# Changing a nanobody against a Pseudomonas acyl carrier protein

The starting design is a nanobody of 126 residues, modelled against an acyl carrier protein from an unclassified Pseudomonas.

Target: MDILSVELEIDRQVICVLAATLFVGRRQVEVESRLVEDLYMDSISMVEVVMALNEMFGIELSESGVEEWKTVKDICILVREMSLMR

Starting design: QVQLVESGGGLVQAGGSLRLSCAASGRIDSNSLFGWFRQAPGKEREIVGAIRWRSGTTYYADSVRGRVTISRDYAQNTVYLQMNSLKPEDTAVYYCAARNRSISPSSGVTLREVYWGQGTQVTVSS

Predicted structure:
């Protein structure tokens, strides 16, 4: 499996977690979607997303990385980094 | 509908311990997440930690990791925040929040609801 295929699968799984956790339609969750403005993320749902991603990928997302999140793409990048560097 | 009532706050000396309680009234869905937040004077509200109601999986902010423990008691519909080795910078109003799911009795649709308690003051003197 090449690196691009692995990254696309990570992105797909991140999108699934976001849709399930935020109670939004899968169509509404795109790589360019803004977490607050488009997906209505708040502080408790952000915590739930972090917990779900940590469980799904077997990682521990850093608070500094999470603080910088604005879009779904930002989450995907961080999860790829944490998952592929293990 | 869920109501959350915090208790257990008070004045404590640095190095001391307190246990806060968050009593929930109403039905708690097994997938619910309970969170503890705090807000110090002049600061933004910040996460302290969280617990999944059914699994007991916990999350803790870096600022409190190793000093706090979140637990729950099914019989009492209560979530606890045990705080040890308290510091003056832990002084804040502590809030309980819950993200609960319910089914509308009129429509049968799953609803996602967020509830906040009134807060309880914790003061840590030096």
């Amino acid at each position: 499996m090449d690196i691009l295929s692995v990254e696309l699968e990570i992105d797909r799984q991140v999108i699934c977690v976001l849709a399930a956790t935020l109670f939004v339609g899968r169509r509404q969750v795109e790589v360019e979607s803004r977490l607050v403005e488009d997906l209505y993320m708040d502080s408790i749902s952000m915590v739930e997303v972090v917990m779900a991603l940590n469980e799904m990928f077997g990682i521990e997302l850093s608070e500094s990385g999470v603080e910088e999140w604005k879009t779904v793409k930002d989450i995907c990048i961080l999860v790829r980094e944490m998952s592929l560097m293990r | 509908q869920v109501q959350l009532v915090e208790s257990g706050g008070g004045l404590v000396q640095a190095g001391g311990s307190l246990r806060l309680s968050c009593a929930a009234s109403g039905r708690i869905d097994s997938n619910s997440l309970f969170g503890w937040f705090r807000q110090a004077p002049g600061k933004e509200r910040e996460i302290v930690g969280a617990i999944r109601w059914r699994s007991g999986t916990t999350y803790y902010a870096d600022s409190v990791r190793g000093r706090v423990t979140i637990s729950r008691d099914y019989a009492q519909n209560t979530v606890y925040l045990q705080m040890n080795s308290l510091k003056p910078e832990d002084t804040a109003v502590y809030y309980c929040a819950a993200r609960n799911r319910s089914i509308s009795p009129s429509s049968g649709v799953t609803l996602r609801e967020v509830y906040w308690g009134q807060g309880t003051q914790v003061t840590v003197s030096s």

Numbering runs sequentially along each chain, not by an antibody scheme. All structures here are predicted, and every effect comes from comparing computed interfaces, with nothing measured.

The binder lies along the target's helical stretch from Ser43 to Met51, covering it with framework residues Phe37 and Ile47, Leu33 in CDR1, and Arg52 and Tyr59 in CDR2. CDR3 reaches the target's Ile44, Glu48 and loop residue Phe23, while framework Arg65 pairs with the target's Glu60. Each design is built on the best so far, the incumbent, and compared with it.

## Thr57 to Ser, Arg99 to Asn

What happens when Thr57 in CDR2, which grazes the target's Met51 and Glu55, becomes Ser, and Arg99 in CDR3, which touches the target's Ile44, Glu48 and Thr21 backbone, becomes Asn?

The design is predicted to bind better and becomes the incumbent. Asn99 stays against Ile44 and trades a salt bridge to Glu48 for a hydrogen bond, while Ser57 remains peripheral. A shorter polar side chain may fit more easily, though either change could be responsible.

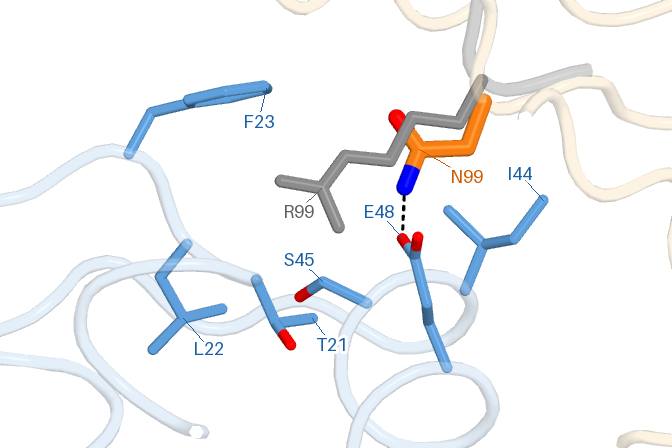
Arg99 to Asn near the target's Thr21, Ile44 and Glu48, with the old side chain gray, the new one orange and target residues blue. Throughout, dashed lines are the polar contacts of just the one model drawn; the text counts only contacts that most of the models share.

## Thr58 to Val, Tyr59 to Phe

Thr58 brushes the target's Met51, and Tyr59 rests on its Val50 and Met51. What if Val and Phe remove both hydroxyls?

This design scores below the incumbent. Phe59 keeps those contacts and adds the target's Val47, but the binder's Arg101 loses a salt bridge to the target's Glu48. That loss may outweigh the added packing.

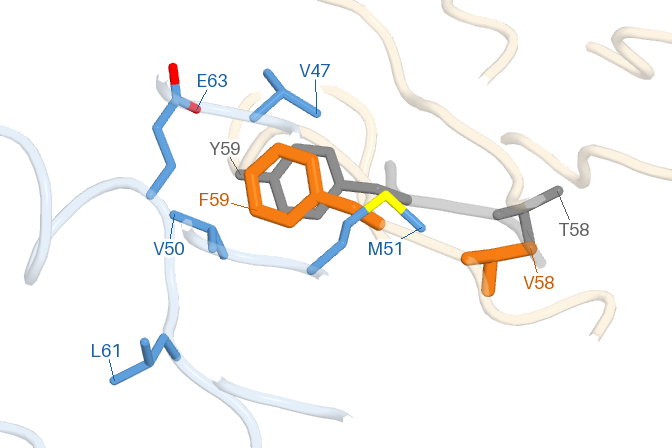
Thr58 to Val and Tyr59 to Phe near the target's Val47, Val50 and Met51.

## Leu33 to Thr, Arg52 to Asn

Leu33 lies against the target's Glu48 and Met51, and Arg52 touches Met51 and pairs with the target's Glu55. How do Thr33 and Asn52 fare?

Together they are expected to reduce affinity. Thr33 hydrogen-bonds to Glu48 but leaves Met51, and Asn52 hardly reaches Met51 and loses Glu55. Uncovering the methionine from two sides is a plausible cost.

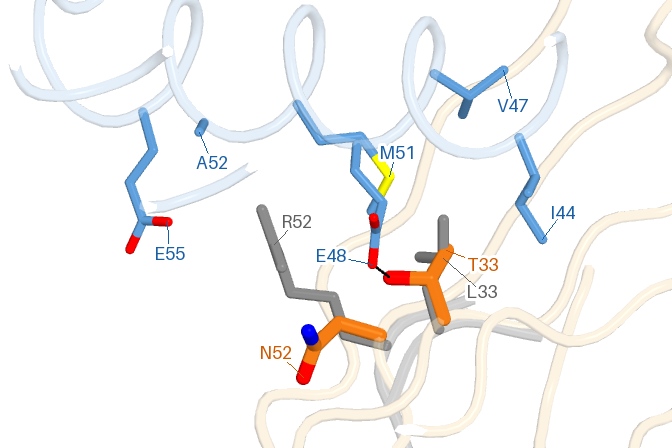
Leu33 to Thr and Arg52 to Asn near the target's Glu48, Met51 and Glu55.

## Ala97 to Gly, Arg101 to His, Thr110 to Ser

In CDR3, Ala97 skims the target's Ile44, Arg101 and Thr110 meet its Phe23, and Arg101 also pairs with its Glu48. What do Gly97, His101 and Ser110 do?

The design scores level with the incumbent, which stays. His101 and Ser110 still touch Phe23, His101 hydrogen-bonds to Glu48, and the binder's Trp116 replaces Val114 against Ile44. Similar contacts seem to stand in for the old ones.

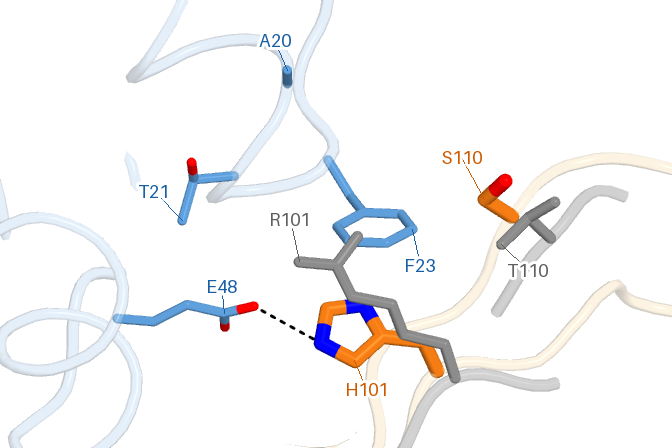
Arg101 to His and Thr110 to Ser near the target's Phe23 and Glu48.

## Tyr59 to Leu, Asn99 to His

Tyr59 covers the target's Val50 and Met51, while Asn99 meets its Ile44 and Glu48. What follows from Leu59 and His99?

Predicted binding is worse. Both keep their partners, but the binder's Asp62 no longer rests against the target's Glu63. Leucine may cover the patch less well than a ring, though the contacts offer no clear explanation.

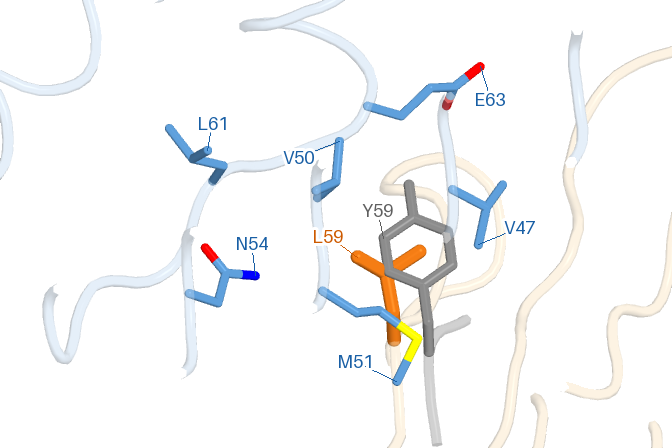
Tyr59 to Leu near the target's Val47, Val50 and Met51.

## Ser57 to Phe, Asn99 to His

Ser57 only grazes the target's Met51 and Glu55, and Asn99 hydrogen-bonds to its Glu48. How do Phe57 and His99 compare?

The design scores far below the incumbent and has no reliable placement on the target. His99 still allowed a modelled complex in the previous design, so suspicion leans toward the bulky Phe57.

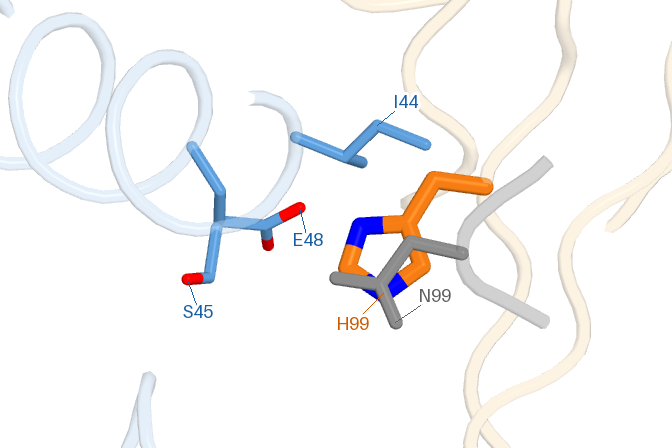
Asn99 to His near the target's Ile44, Ser45 and Glu48.

## Leu33 to Glu, Gly35 to Ala

In CDR1, Leu33 touches the target's Glu48 and Met51, and Gly35 lies just within reach of its Ile44. What about Glu33 with Ala35?

They are expected to hurt badly, and the binding mode becomes uncertain. Glu33 would put a negative charge beside Glu48, a likely repulsion, and Ala35 may add crowding.

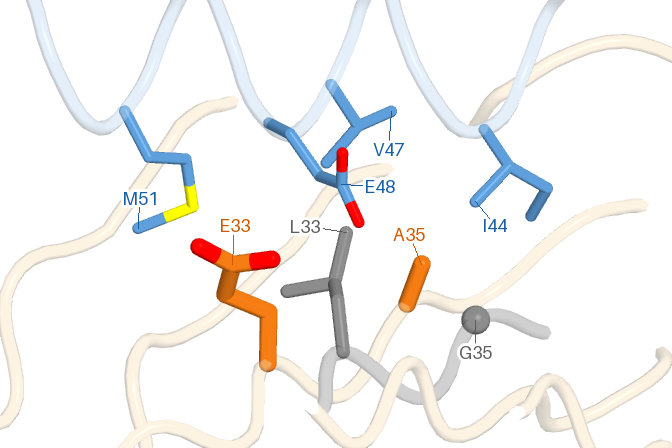
Leu33 to Glu and Gly35 to Ala near the target's Ile44, Glu48 and Met51.

## Thr58 to Arg, Arg112 to Ser

Thr58 sits at the edge of the target's Met51, while Arg112 in CDR3 touches its Phe23 and pairs with its Asp42. What comes of Arg58 and Ser112?

The design is predicted to bind worse. Ser112 keeps Phe23 but cannot form the salt bridge, and Arg58 gains nothing. The lost charge pair probably matters, even though the binder's Arg52 picks up the target's Glu48.

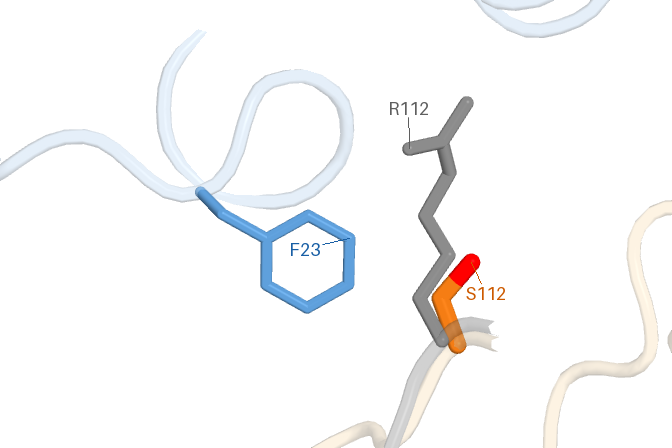
Arg112 to Ser near the target's Phe23, with the old binder laid onto the new pose.

## Arg101 to Tyr, Arg112 to His

Both arginines touch the target's Phe23, with Arg101 bridging to its Glu48 and Arg112 to its Asp42. What if they become Tyr101 and His112?

Expected affinity falls sharply, and no dependable complex emerges. Removing two positive charges facing an acidic surface is the likely cause.

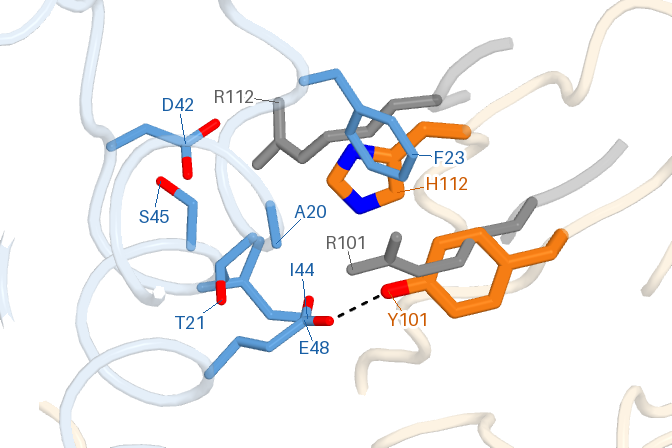
Arg101 to Tyr and Arg112 to His near the target's Phe23, Asp42 and Glu48.

## Ser57 to Met, Thr110 to Ile

Ser57 brushes the target's Met51 and Glu55, and Thr110 leans on its Phe23. How do the more hydrophobic Met57 and Ile110 do?

They score below the incumbent. Met57 makes fuller contact with both neighbours, Ile110 keeps Phe23, and the binder's Arg112 switches from the target's Asp42 to Glu48. These contacts do not explain the decline.

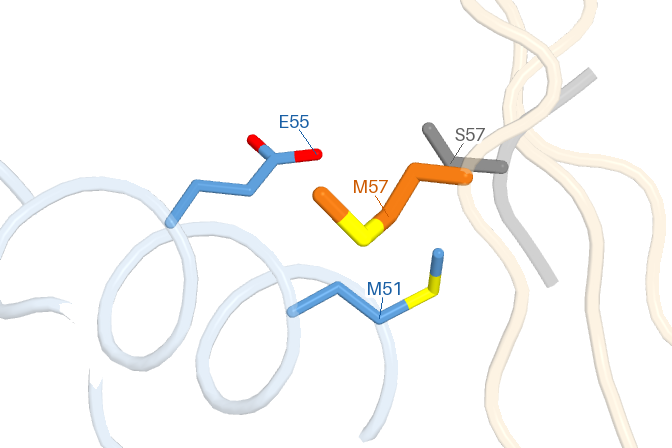
Ser57 to Met near the target's Met51 and Glu55.

## Leu33 to Val, Val114 to Gly

Leu33 contacts the target's Glu48 and Met51, and Val114 in CDR3 contacts its Ile44. What does trimming them to Val33 and Gly114 do?

Predicted binding is about unchanged, so the incumbent stays. Val33 keeps both partners, Gly114 nearly lets go of Ile44, and the binder's Arg101 and Arg112 lose their salt bridges. Why these losses cost so little is unclear.

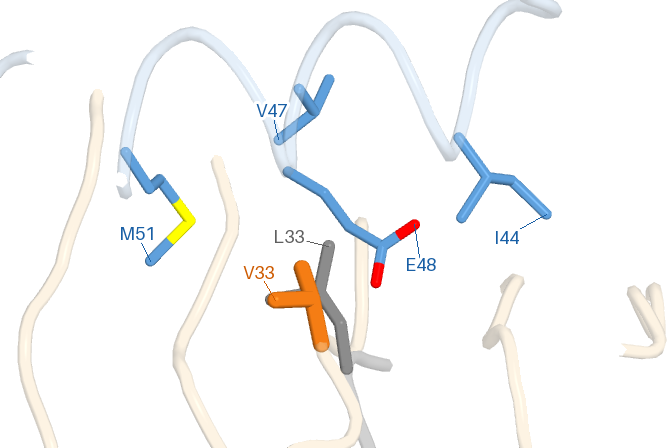
Leu33 to Val near the target's Glu48 and Met51.

## Asn31 to Asp, Val114 to Thr

Asn31 in CDR1 has no lasting target contact, and Val114 sits against the target's Ile44. What is the effect of Asp31 with Thr114?

The pair is expected to enhance affinity and is carried forward. Thr114, shaped like valine, keeps Ile44 and adds a hydrogen bond to the target's Asp42. That bond is the likelier source of the gain, since Asp31 only skims the target's Glu48.

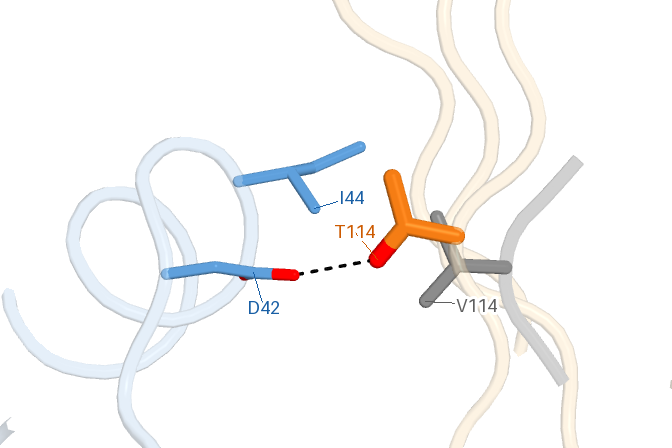
Val114 to Thr near the target's Asp42 and Ile44.

## Ser57 to Gly, Asn99 to Pro

Ser57 lightly touches the target's Met51 and Glu55, while Asn99 meets its Ile44 and bonds to its Glu48. What happens with Gly57 and Pro99?

The changes are expected to hurt. Gly57 loses touch with Glu55, and Pro99 keeps Ile44 but has no hydrogen to donate to Glu48. Proline may also distort CDR3.

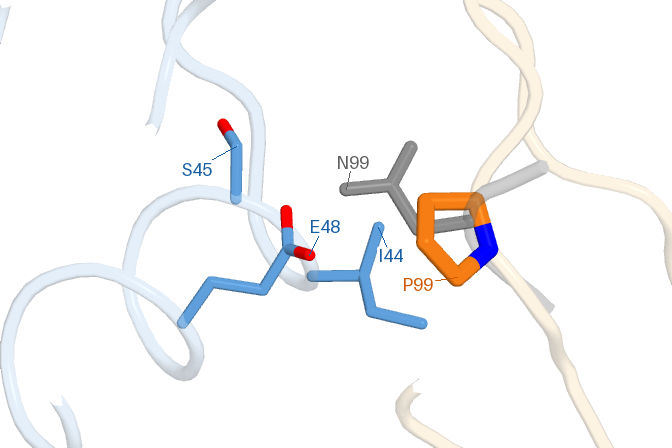
Asn99 to Pro near the target's Ile44 and Glu48.

## Thr110 to Gln, Arg112 to Asp

Both residues touch the target's Phe23, and Arg112 now also meets its Leu22 and hydrogen-bonds to its Ser45. How do Gln110 and Asp112 fare?

The design is predicted to bind far worse, without a trustworthy pose. Reversing the charge at 112 probably sets it against the target's Asp42 and Glu48.

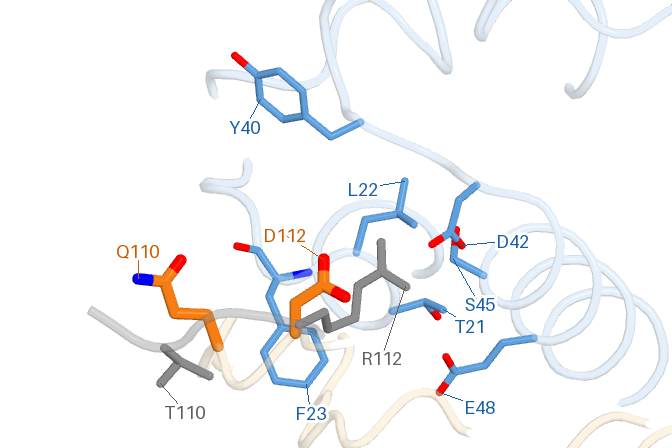
Thr110 to Gln and Arg112 to Asp near the target's Phe23, Asp42 and Ser45, with the variant laid onto the earlier pose.

## Leu33 to Thr, Asn99 to Lys, Ser107 to Tyr

Leu33 touches the target's Val47, Glu48 and Met51, Asn99 meets its Ile44 and Glu48, and Ser107 in CDR3 has no steady partner. What do Thr33, Lys99 and Tyr107 bring?

This design scores above the incumbent and replaces it. Thr33 and Lys99 both rest on Ile44 and Glu48, with Thr33 hydrogen-bonding to Glu48 and Lys99 forming a salt bridge to the target's Asp42. Tyr107 makes no lasting contact. Thr33 earlier appeared in a weaker-scoring design, so it may depend on Lys99, or on Arg52 still covering Met51.

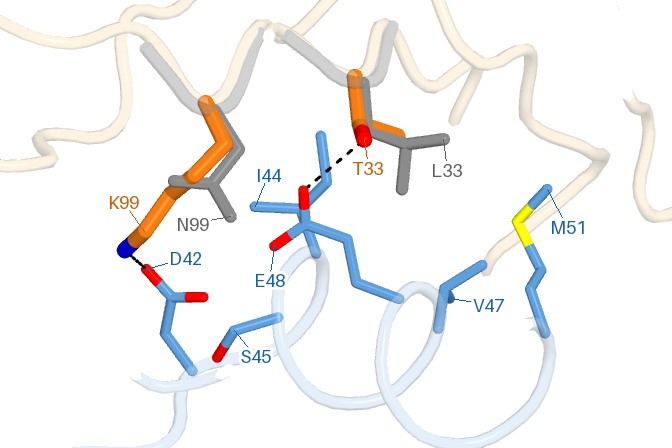
Leu33 to Thr and Asn99 to Lys near the target's Asp42, Ile44 and Glu48.

## Ser57 to Leu, Thr110 to Lys, Arg112 to Gly

Ser57 grazes the target's Met51, Thr110 now has no steady partner, and Arg112 holds the target's Phe23 and Glu48. What about Leu57, Lys110 and Gly112?

A large drop in affinity is expected. Leu57 packs against the target's Met51 and Glu55, but neither Lys110 nor Gly112 engages the target. Losing Arg112 is the likely cost, even with the binder's Arg101 taking over the bridge to Glu48.

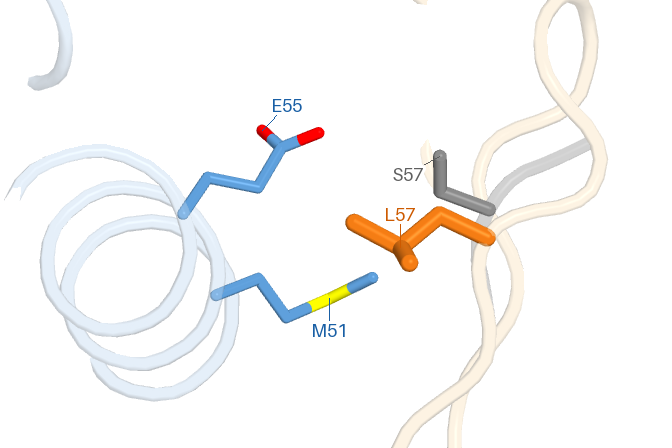
Ser57 to Leu near the target's Met51 and Glu55.

## Phe34 to Met, Gly35 to Leu

Both CDR1 residues only just reach the target's Ile44. What if they become Met34 and Leu35?

The design scores below the incumbent. Met34 has no steady contact, and Leu35 presses on the target's Ile44 and Val47. The binder's Thr33, Phe37 and Arg52 each lose packing, suggesting that the leucine props the surfaces apart.

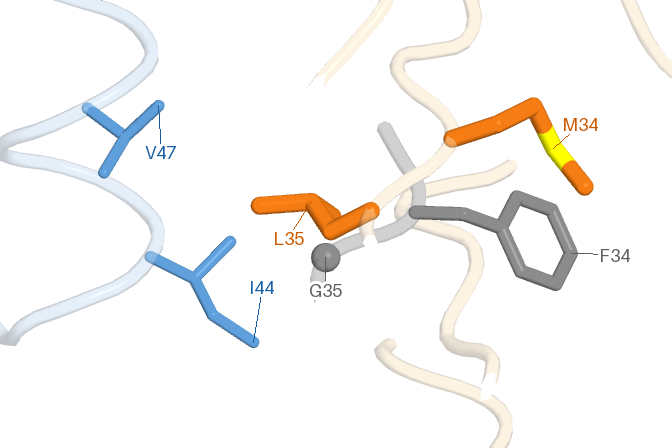
Phe34 to Met and Gly35 to Leu near the target's Ile44 and Val47.

## Thr33 to Ala, Ser57 to Ile, Tyr59 to Asp

Thr33 meets the target's Ile44 and Glu48, Ser57 brushes its Met51, and Tyr59 covers its Val47, Val50 and Met51. How do Ala33, Ile57 and Asp59 do?

Predicted binding is much worse, with no well-defined complex. Asp59 would put a charge on a hydrophobic patch and Ala33 cannot bond to Glu48, so several losses may combine.

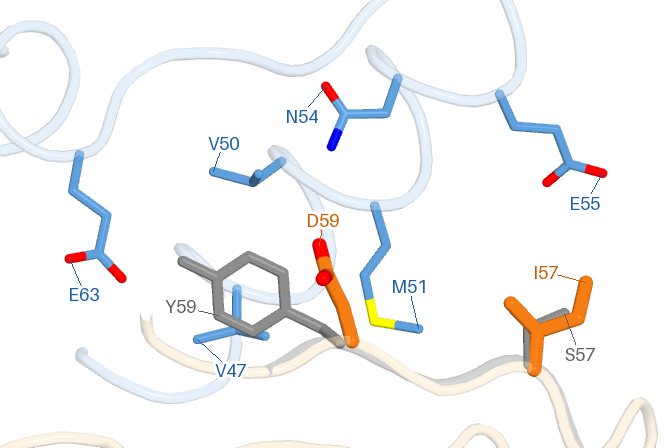
Ser57 to Ile and Tyr59 to Asp near the target's Val47, Val50 and Met51, with the variant laid onto the earlier pose.

## The best design and what the target wants

The best design carries Asp31, Thr33, Ser57, Lys99, Tyr107 and Thr114. It scores far above the start, and its interface is confidently predicted.

Final design: QVQLVESGGGLVQAGGSLRLSCAASGRIDSDSTFGWFRQAPGKEREIVGAIRWRSGSTYYADSVRGRVTISRDYAQNTVYLQMNSLKPEDTAVYYCAAKNRSISPSYGVTLRETYWGQGTQVTVSS

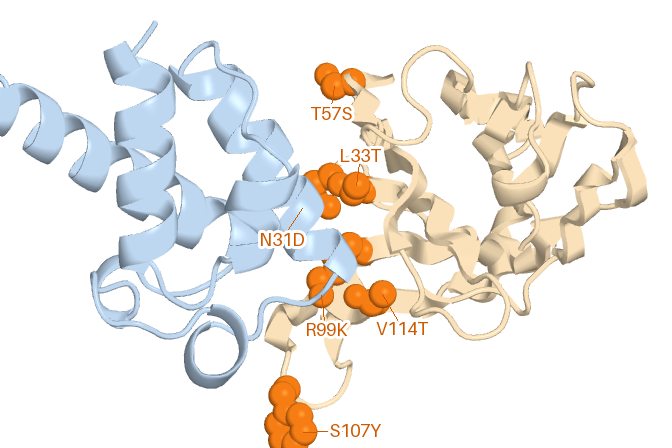
The final complex, with the target pale blue, the binder pale orange and side chains that differ from the start as orange spheres.

The predictions favor close cover of the target's hydrophobic Ile44, Val47, Val50 and Met51, supplied by the binder's Phe37, Ile47, Tyr59 and the long side chain of Arg52. For the target's acidic Asp42 and Glu48, they favor hydrogen-bond donors and positive charges that also pack: Thr33, Lys99 and Thr114 all touch Ile44, while Arg112 lies against the target's Phe23. The binder's Arg101 shares that contact, and its Arg65 pairs with the target's Glu60.

Because changes came in groups, single positions are less certain than the pattern. Still, every design that replaces the binder's Tyr59 or Arg112, enlarges Gly35 or moves away from Ser57 scores below its incumbent. The predictions favor keeping those residues and avoiding acidic side chains at binder positions 33, 59 and 112.